The target is a bacterial DUF4920 domain-containing protein, and the starting design is a helical minibinder of 83 residues.

Target sequence: MKKTMLAILFFVISISYIHAGNGNKYGKEITLKEKTKISSILADPQKYLGKTVLVEGTVVAVCEKRGCWMELASDEKFQKIKIKVKDGEIVFPLEEAGKTALVEGTVYEIKMTKEQAIEAAKHEAEEHGTKFDPASVKGPVTLYQIKGLGAVIK

Starting design: DRRRRELNRAYRRLLRYLERNRRYEDIARNLAYFIEGGGGRNRRRQIRNAINFLENQAERNRRDRRFRRLARELIRALRRLLQ

Predicted starting complex, target first:
């Protein structure tokens, strides 16, 4: 009894001093063990289209309105990928920006006509508070994003 | 302007330190996203995100006093931009 009580107390103290890097969990449990580099996905997106991947990156932006997307920095400089989630199922809080995210999700594409790409770029500039010149869109655009199924952010 | 010069000085000082240590390679790359990666009207949000990133990295590397000091200098410069 006394030895067991001391062991439990010592365990609790040890847990308190260990910085638990569990992070905040979102969506379903992560099941994949091997990570895929974001740069690999963006360099050859057809290889990953429709496939479930596990990616890791720093959260550089979170949707201010509904928290329904976040952007992860790639392993290559100035490269990023958007993690989109179904509205109402997962909500990313703004304070997750600046943390490291591990995300399991499915790679998908968005094919846009020139007109759709202009409208999307307008909306993107509004979300980031930047200026947009419609003449900068030269034609149809294909984007590659990840539909987030589960994430851990720490 | 003076605040931007102070920011740039603090950023370059930290970046130089990070680049000397391969273990900080990811930190240096990610920091560039927050400092160099654009401005626009959401600048205040990006500044707050940069501060949060630096605070998290300083905590994870709390045994590196030089990193913590350089990060605090950059955080201070970033906070001045919010005033």
């Amino acid at each position: 009894m006394k030895k067991t009580m001391l062991a439990i107390l010592f365990f609790v103290i040890s847990i308190s001093y260990i910085h638990a890097g569990n992070g905040n969990k979102y969506g379903k449990e992560i099941t994949l063990k091997e990570k895929t580099k974001i740069s690999s996905i963006l360099a050859d997106p057809q290889k990953y289209l429709g496939k479930t991947v596990l990616v890791e990156g720093t959260v550089v932006a979170v949707c201010e309105k509904r928290g329904c997307w976040m952007e992860l920095a790639s392993d290559e400089k100035f490269q990023k990928i958007k993690i989109k989630v179904k509205d109402g199922e997962i909500v990313f809080p703004l304070e997750e920006a600046g943390k490291t995210a591990l995300v399991e999700g499915t790679v998908y594409e968005i094919k846009m006509t020139k007109e759709q790409a202009i409208e999307a770029a307008k909306h993107e500039a509004e979300e980031h508070g930047t200026k947009f010149d419609p003449a900068s869109v030269k034609g149809p655009v294909t984007l590659y994003q990840i539909k987030g199924l589960g994430a851990v952010i720490k | 302007d003076r605040r931007r010069r102070e920011l740039n000085r603090a950023y370059r000082r930290l970046l130089r330190y990070l680049e000397r240590n391969r273990r900080y390679e990811d930190i240096a790359r990610n920091l560039a996203y927050f400092i160099e990666g654009g401005g626009g009207r959401n600048r205040r949000r990006q500044i707050r995100n940069a501060i949060n990133f630096l605070e998290n990295q300083a905590e994870r590397n709390r045994r590196d006093r030089r990193f913590r000091r350089l990060a605090r200098e950059l955080i201070r410069a970033l906070r001045r931009l919010l005033q």

The binder meets the target mainly through its second and third helices. On helix 2, Tyr33 and Phe34 cover the target's Val60, with Tyr33 also reaching Phe78 and Lys80, and Phe34 reaching Thr58. The binder's Asn30 hydrogen-bonds to Thr58, while Arg29 and Glu36 lie along the target loop running from Asp75 to Phe78. On helix 3, Arg45 forms a salt bridge with the target's Glu64, Asn49, Asn52 and Phe53 sit around its Ala97 and Gly98, and Arg60 hydrogen-bonds to its Thr100 and Lys154.

All structures and effects described here are model predictions, and none has been tested by experiment. Each variant is compared with the reference, the best design so far, and every swap is in the binder.

The first variant combines R29F, E36R and R60Q, and predicted binding is greatly reduced. No reliable binding mode emerges. Phenylalanine cannot make Arg29's hydrogen bond to the target's Asp75 backbone, position 36 reverses its charge beside Phe78, and glutamine shortens the reach toward Thr100 and Lys154. Any of these could contribute.

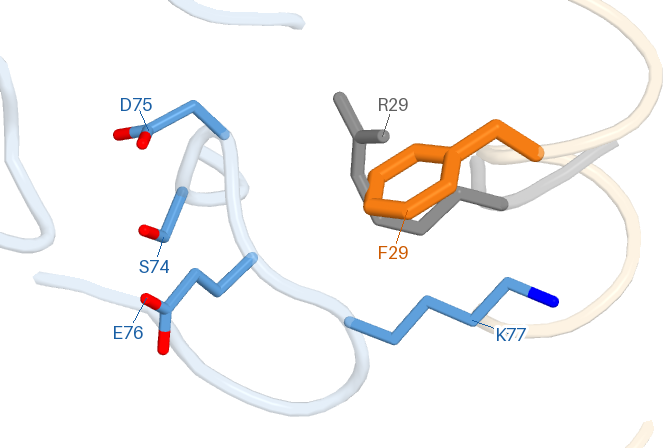
R29F beside the target's Ser74 to Lys77, with the old side chain in gray, the new one in orange and target residues in blue. These views use one predicted model apiece and draw its polar contacts as dashes; the text counts only contacts that most of the models share.

R29Q with Y33T is predicted to weaken binding severely, and the binder cannot be placed with confidence. Glutamine removes a positive charge next to the target's acidic Asp75 and Glu76. Threonine is probably too short to span Val60, Phe78 and Lys80 as the tyrosine ring does, although the two effects cannot be separated.

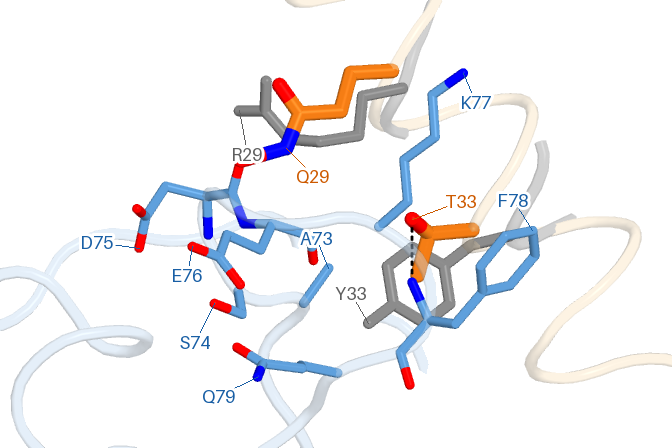
R29Q and Y33T with the target stretch from Ala73 to Gln79.

With Y33H alone, predicted binding is essentially unchanged. Histidine keeps the packing on the target's Val60 and Phe78, gives up Lys80, and adds contact with Ala73 and a hydrogen bond to the Gln79 backbone. A smaller, more polar ring thus seems able to do tyrosine's job. The starting design remains the reference.

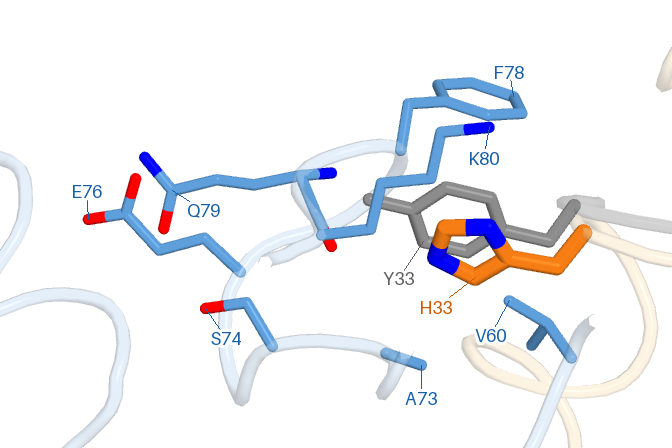
Y33H among the target's Val60, Ala73, Phe78, Gln79 and Lys80.

The single swap F34L gives a much lower predicted affinity. Phe34 rests on the target's Thr58 and Val60, whereas the leucine variant has no dependable placement. Both side chains are hydrophobic, so the likely issue is shape: a broad, flat ring can cover a strand surface that a shorter, branched chain cannot.

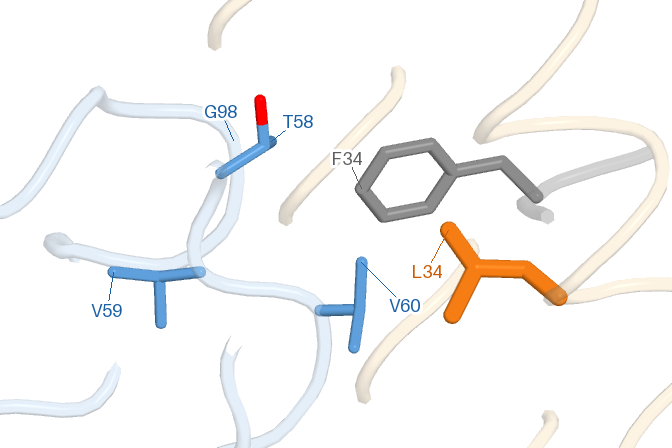
F34L near the target's Thr58, Val59, Val60 and Gly98.

E36H, also on its own, is predicted to weaken binding sharply. Glu36 leans against the target's Phe78, but histidine makes no lasting contact. That loss seems small for so large an effect. The negative charge may also matter, since the binder is rich in arginine and the target's Lys77 is nearby.

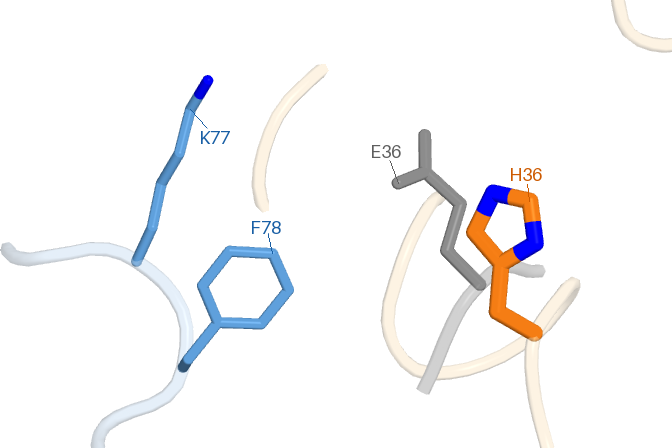
E36H beside the target's Lys77 and Phe78.

When R41F, F53W and N56S are combined, predicted binding falls steeply, with no trustworthy model of the complex. In the reference, Arg41 touches the target's Gly129, Phe53 lies on Thr58 and Gly98, and Asn56 only grazes Gly98 and Lys99. Tryptophan may be too bulky for such a close approach to a glycine, but it is not tested alone.

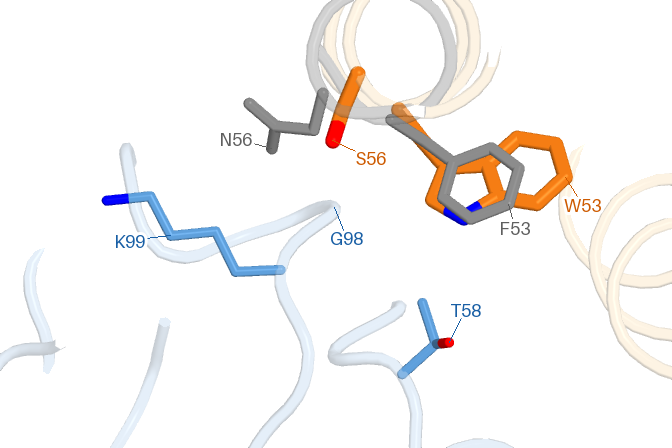
F53W and N56S near the target's Thr58, Gly98 and Lys99.

For R29Y with R41Q, predicted affinity is lower. Tyr29 still follows the target loop and hydrogen-bonds to the backbones of Ser74, Glu76 and Lys77. Gln41 leaves Gly129 for Ala61 and His128 and bonds to the Val62 backbone. The new hydrogen bonds do not pay off, perhaps because arginine's charge suits the acidic loop better.

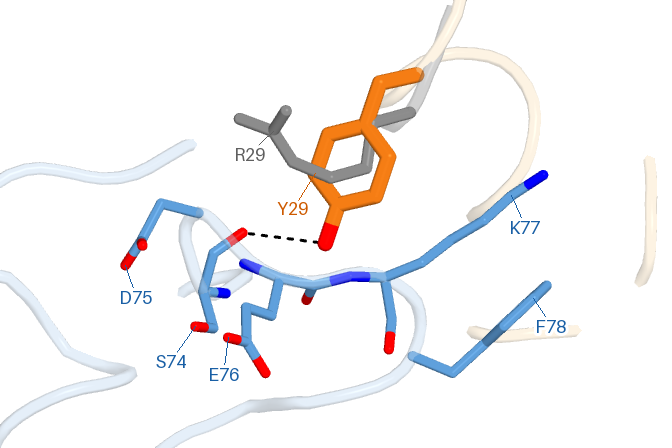
R29Y along the target loop from Ser74 to Phe78.

I27V together with A32M is predicted to strengthen binding. Position 27 has no stable contact with the target before or after. Ala32 only just reaches the target's Lys77 and Phe78, while the longer methionine settles against both. Filling that space is the likelier explanation, though an indirect effect of Val27 is possible. This variant becomes the reference.

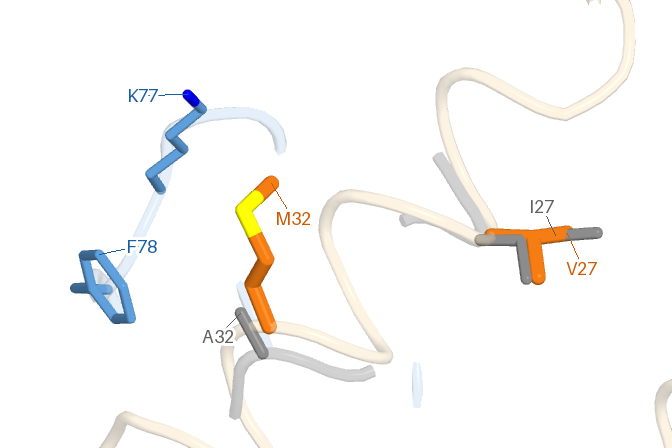
A32M and I27V, shown with the target's Lys77 and Phe78.

R22P with R43L leaves predicted binding about the same. Neither position, one in a loop and the other in helix 3, engages the target consistently with either side chain. These arginines appear dispensable, but the swaps offer no gain and are not kept.

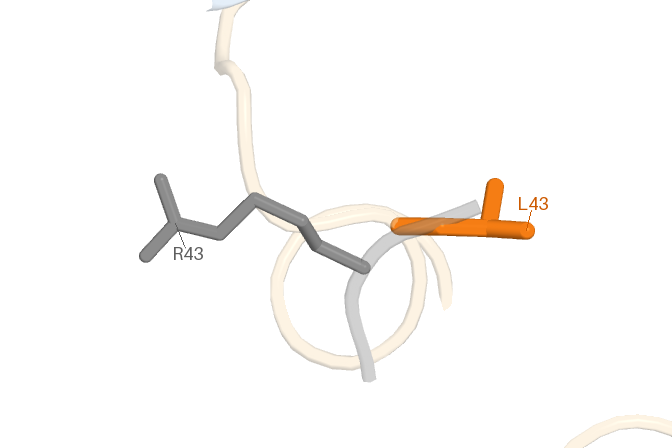
R43L, with the old binder laid onto the new pose and no target residue close enough to draw.

In a variant carrying F34L, R43N and E73Q, predicted affinity is far lower and the binder's position is uncertain. The binder's Arg43 and Glu73 have no regular target contacts to lose. Removal of the Phe34 ring from the target's Thr58 and Val60 is the probable cause, since F34L had the same effect alone.

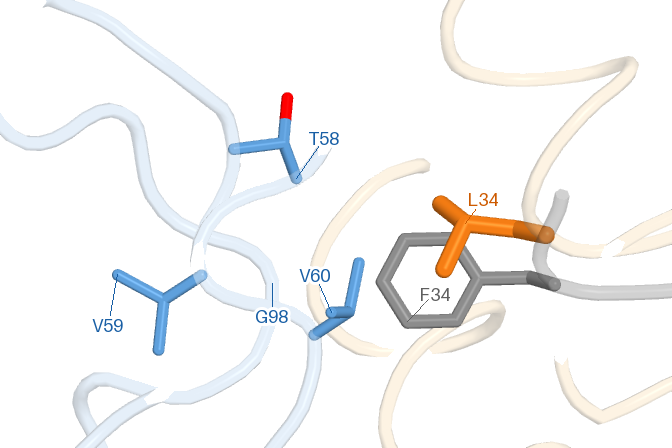
F34L facing the target's Thr58 to Val60 and Gly98.

With the single swap Y33F, predicted binding is improved. Phenylalanine retains tyrosine's contacts with the target's Val60, Phe78 and Lys80 and also reaches Ala73. Tyrosine's hydroxyl makes no hydrogen bond to the target, so removing it may let the ring sit more comfortably on this largely nonpolar patch. Phe33 joins Val27 and Met32 in the reference.

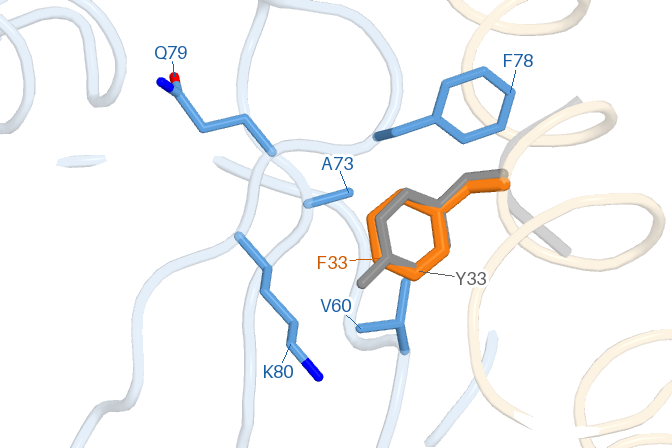
Y33F against the target's Val60, Ala73, Phe78, Gln79 and Lys80.

The combination of F33R, G39N and R43A is predicted to weaken binding greatly, leaving no convincing complex. Arginine replaces the ring on the target's Val60 and Phe78 and would bring a positive charge close to Lys80. That is a plausible cause, but Gly39, which brushes the target's Thr130, may also provide flexibility that the binder's loop needs.

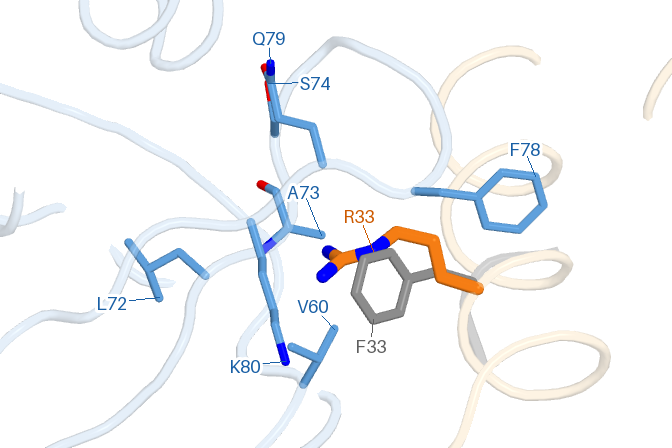
F33R near the target's Val60, Ala73, Phe78 and Lys80, with the variant laid onto the earlier design's pose.

N30D, M32E and R41Q together give a higher predicted affinity. Asp30 preserves the hydrogen bond to the target's Thr58. Glu32 stays against Phe78 and forms a salt bridge with Lys77, where methionine only packed. Arg41 has no persistent contact in the reference, whereas Gln41 rests on Ala61 and bonds to the Val62 backbone. The binder's Asn42 also gains a backbone-to-backbone hydrogen bond with His128, while Phe33 loses touch with Ala73.

Each swap makes the binder less positive, and no one of them can be given the credit. R41Q also appeared in the variant with R29Y, which suggests, without proving, that Tyr29 was the liability there. All three swaps enter the reference.

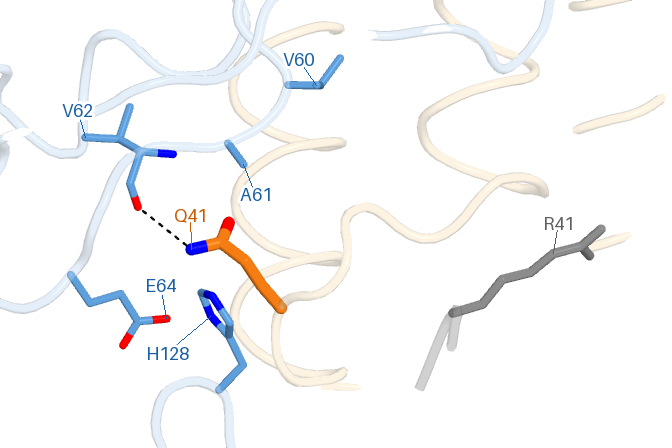
R41Q near the target's Ala61, Val62 and His128, with the old binder laid onto the new pose.

N52Q makes little difference to predicted binding. Asn52 by now only skims the target around Leu94 to Gly98, and the longer glutamine hydrogen-bonds to the backbones of Leu94 and Ala97. Meanwhile the bond between the binder's Asn42 and the target's His128 disappears, so gain and loss may cancel. Asn52 stays.

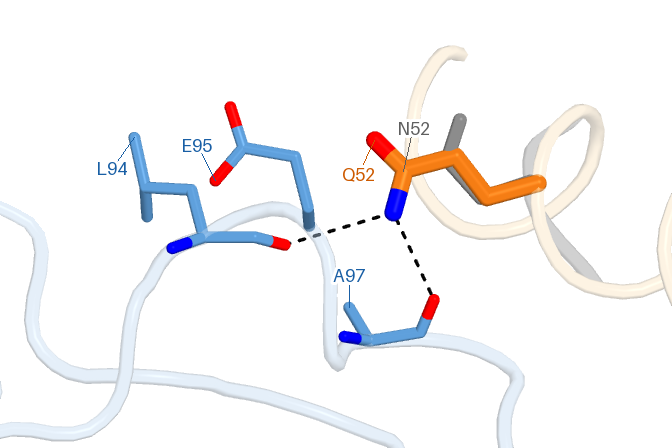
N52Q beside the target's Leu94, Glu95 and Ala97.

For N52D with F53L, predicted binding is much reduced. The binder adopts a different pose, in which Asp52 meets the target's Thr130 and Lys131, and Leu53 makes only glancing contact with His128 and Thr130. Losing the ring on Thr58 and Gly98 may unseat helix 3, and aspartate's side chain cannot donate hydrogen bonds to backbone carbonyls as an amide can.

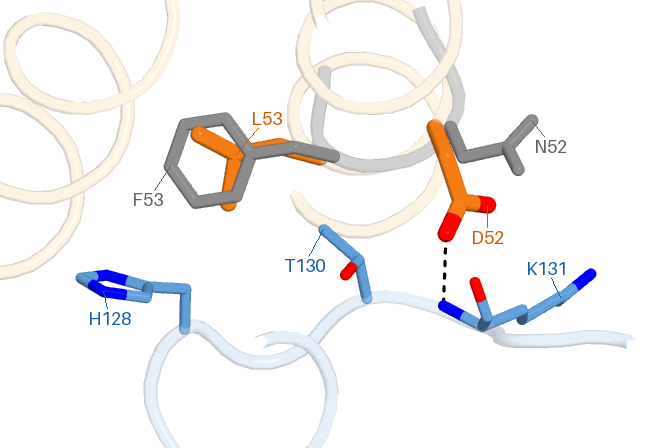
N52D and F53L with the target's His128, Thr130 and Lys131, the old binder laid onto the new pose.

Predicted affinity holds roughly level with F33Y and G40S. Tyrosine covers the same target residues as phenylalanine. Ser40 hydrogen-bonds to the target's Glu71 and, through its backbone, to His128, where glycine made only slight contact, and Asn52 regains bonds to the Glu95 and Ala97 backbones. These additions may offset the return of the less favored tyrosine. The reference is unchanged.

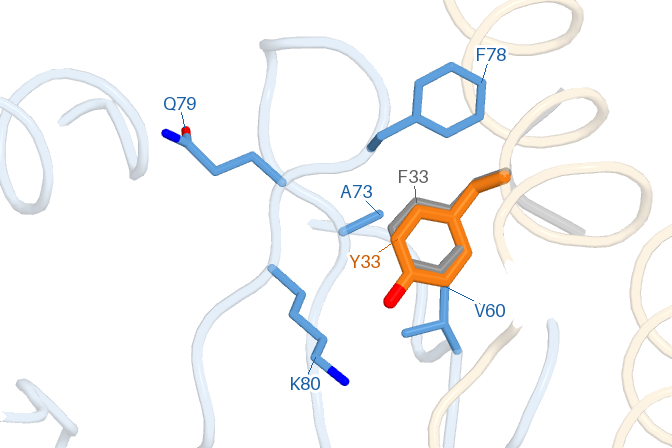
F33Y among the target's Val60, Ala73, Phe78, Gln79 and Lys80.

R29S, F34L and G39D are together predicted to weaken binding drastically, and no credible pose is found. The Phe34 ring is again missing from the target's Thr58 and Val60, which could be enough by itself. Serine also shortens a side chain that now bonds to the Ser74 backbone, and Asp39 would add negative charge near the target's Glu71.

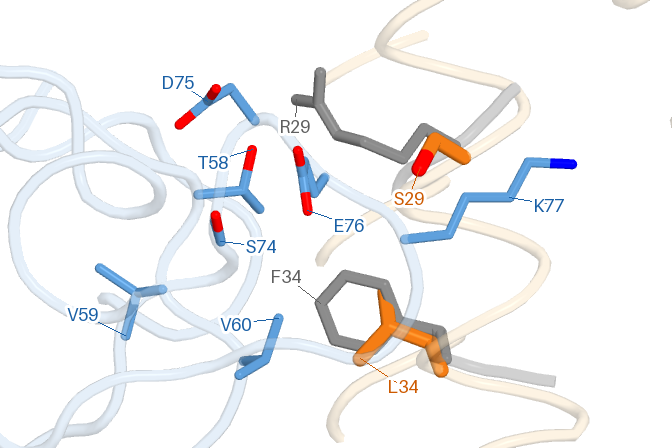
R29S and F34L with the target's Thr58 to Val60 and Ser74 to Lys77.

After R60K, predicted binding is about the same. Lysine keeps the hydrogen bond to the target's Thr100 but loses the one to the Lys154 backbone. That bond appears expendable as long as a long, positive side chain still reaches Thr100. The reference keeps Arg60.

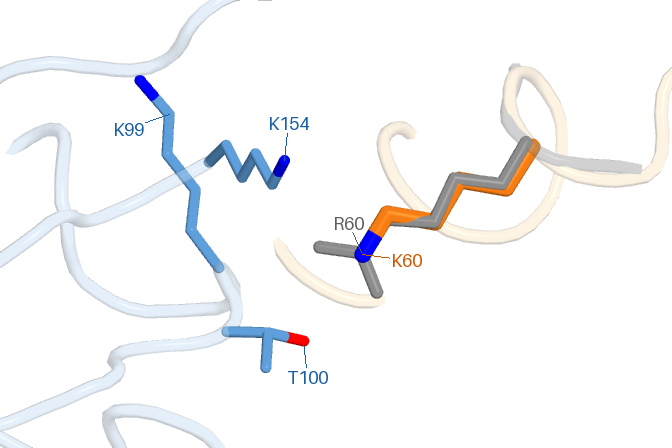
R60K near the target's Lys99, Thr100 and Lys154.

R23E, E25K and N42W also leave predicted affinity essentially unchanged. Positions 23 and 25 remain clear of the target. Trp42 loses the backbone bond to His128, and Gln41 lets go of Ala61 and Val62, but the binder's Arg43 picks up Gly129 and Asn52 bonds to the Glu95 and Ala97 backbones. These peripheral contacts seem interchangeable, and the swaps are not kept.

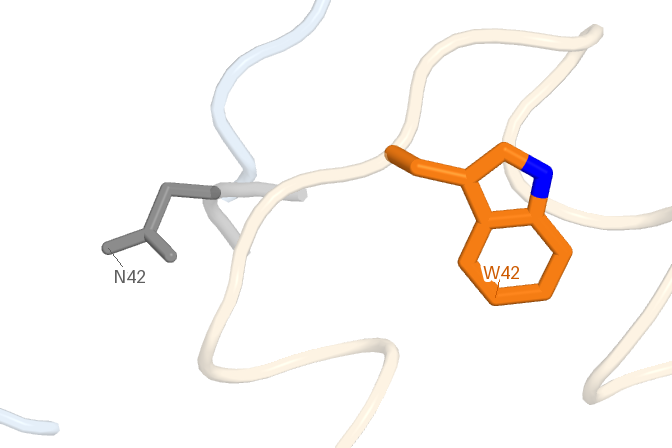
N42W, with the old binder laid onto the new pose and no target residue within drawing range.

The best design overall is therefore the reference carrying I27V, N30D, A32E, Y33F and R41Q relative to the start. Its predicted binding is greatly improved over the starting design, and its interface is modelled with confidence.

Final design: DRRRRELNRAYRRLLRYLERNRRYEDVARDLEFFIEGGGGQNRRRQIRNAINFLENQAERNRRDRRFRRLARELIRALRRLLQ

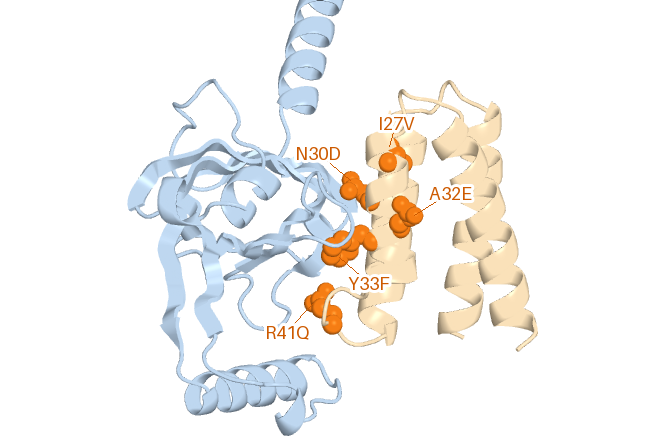
The whole final complex, with the target in pale blue, the binder in pale orange and side chains that differ from the start as orange spheres.

For this target, the predictions favor aromatic rings over the surface formed by its Thr58, Val60, Phe78 and Gly98. Binder position 34 has the clearest preference, for phenylalanine over leucine. Position 33 does best with phenylalanine and tolerates tyrosine or histidine. Phe53 is worth keeping too, though it was only changed alongside other residues.

Around these rings, the predictions favor polar side chains matched to their neighbors. Arg29 suits the target's acidic Asp75 and Glu76, and glutamates at 32 and 36 suit the region around its Lys77 and Phe78. Asp30 bonds to the target's Thr58, Gln41 to its Val62 backbone, and either arginine or lysine at 60 to its Thr100. The salt bridge from Arg45 to the target's Glu64 is present at both start and finish, but its importance is untested.

The swaps to avoid most firmly are leucine at 34 and histidine at 36. On evidence from combined swaps, the predictions also disfavor replacing Arg29 or Phe53, or putting threonine or arginine at 33. Extra hydrogen bonds at the edge of the interface do not by themselves raise predicted affinity, so the aromatic packing and the charges flanking it come first.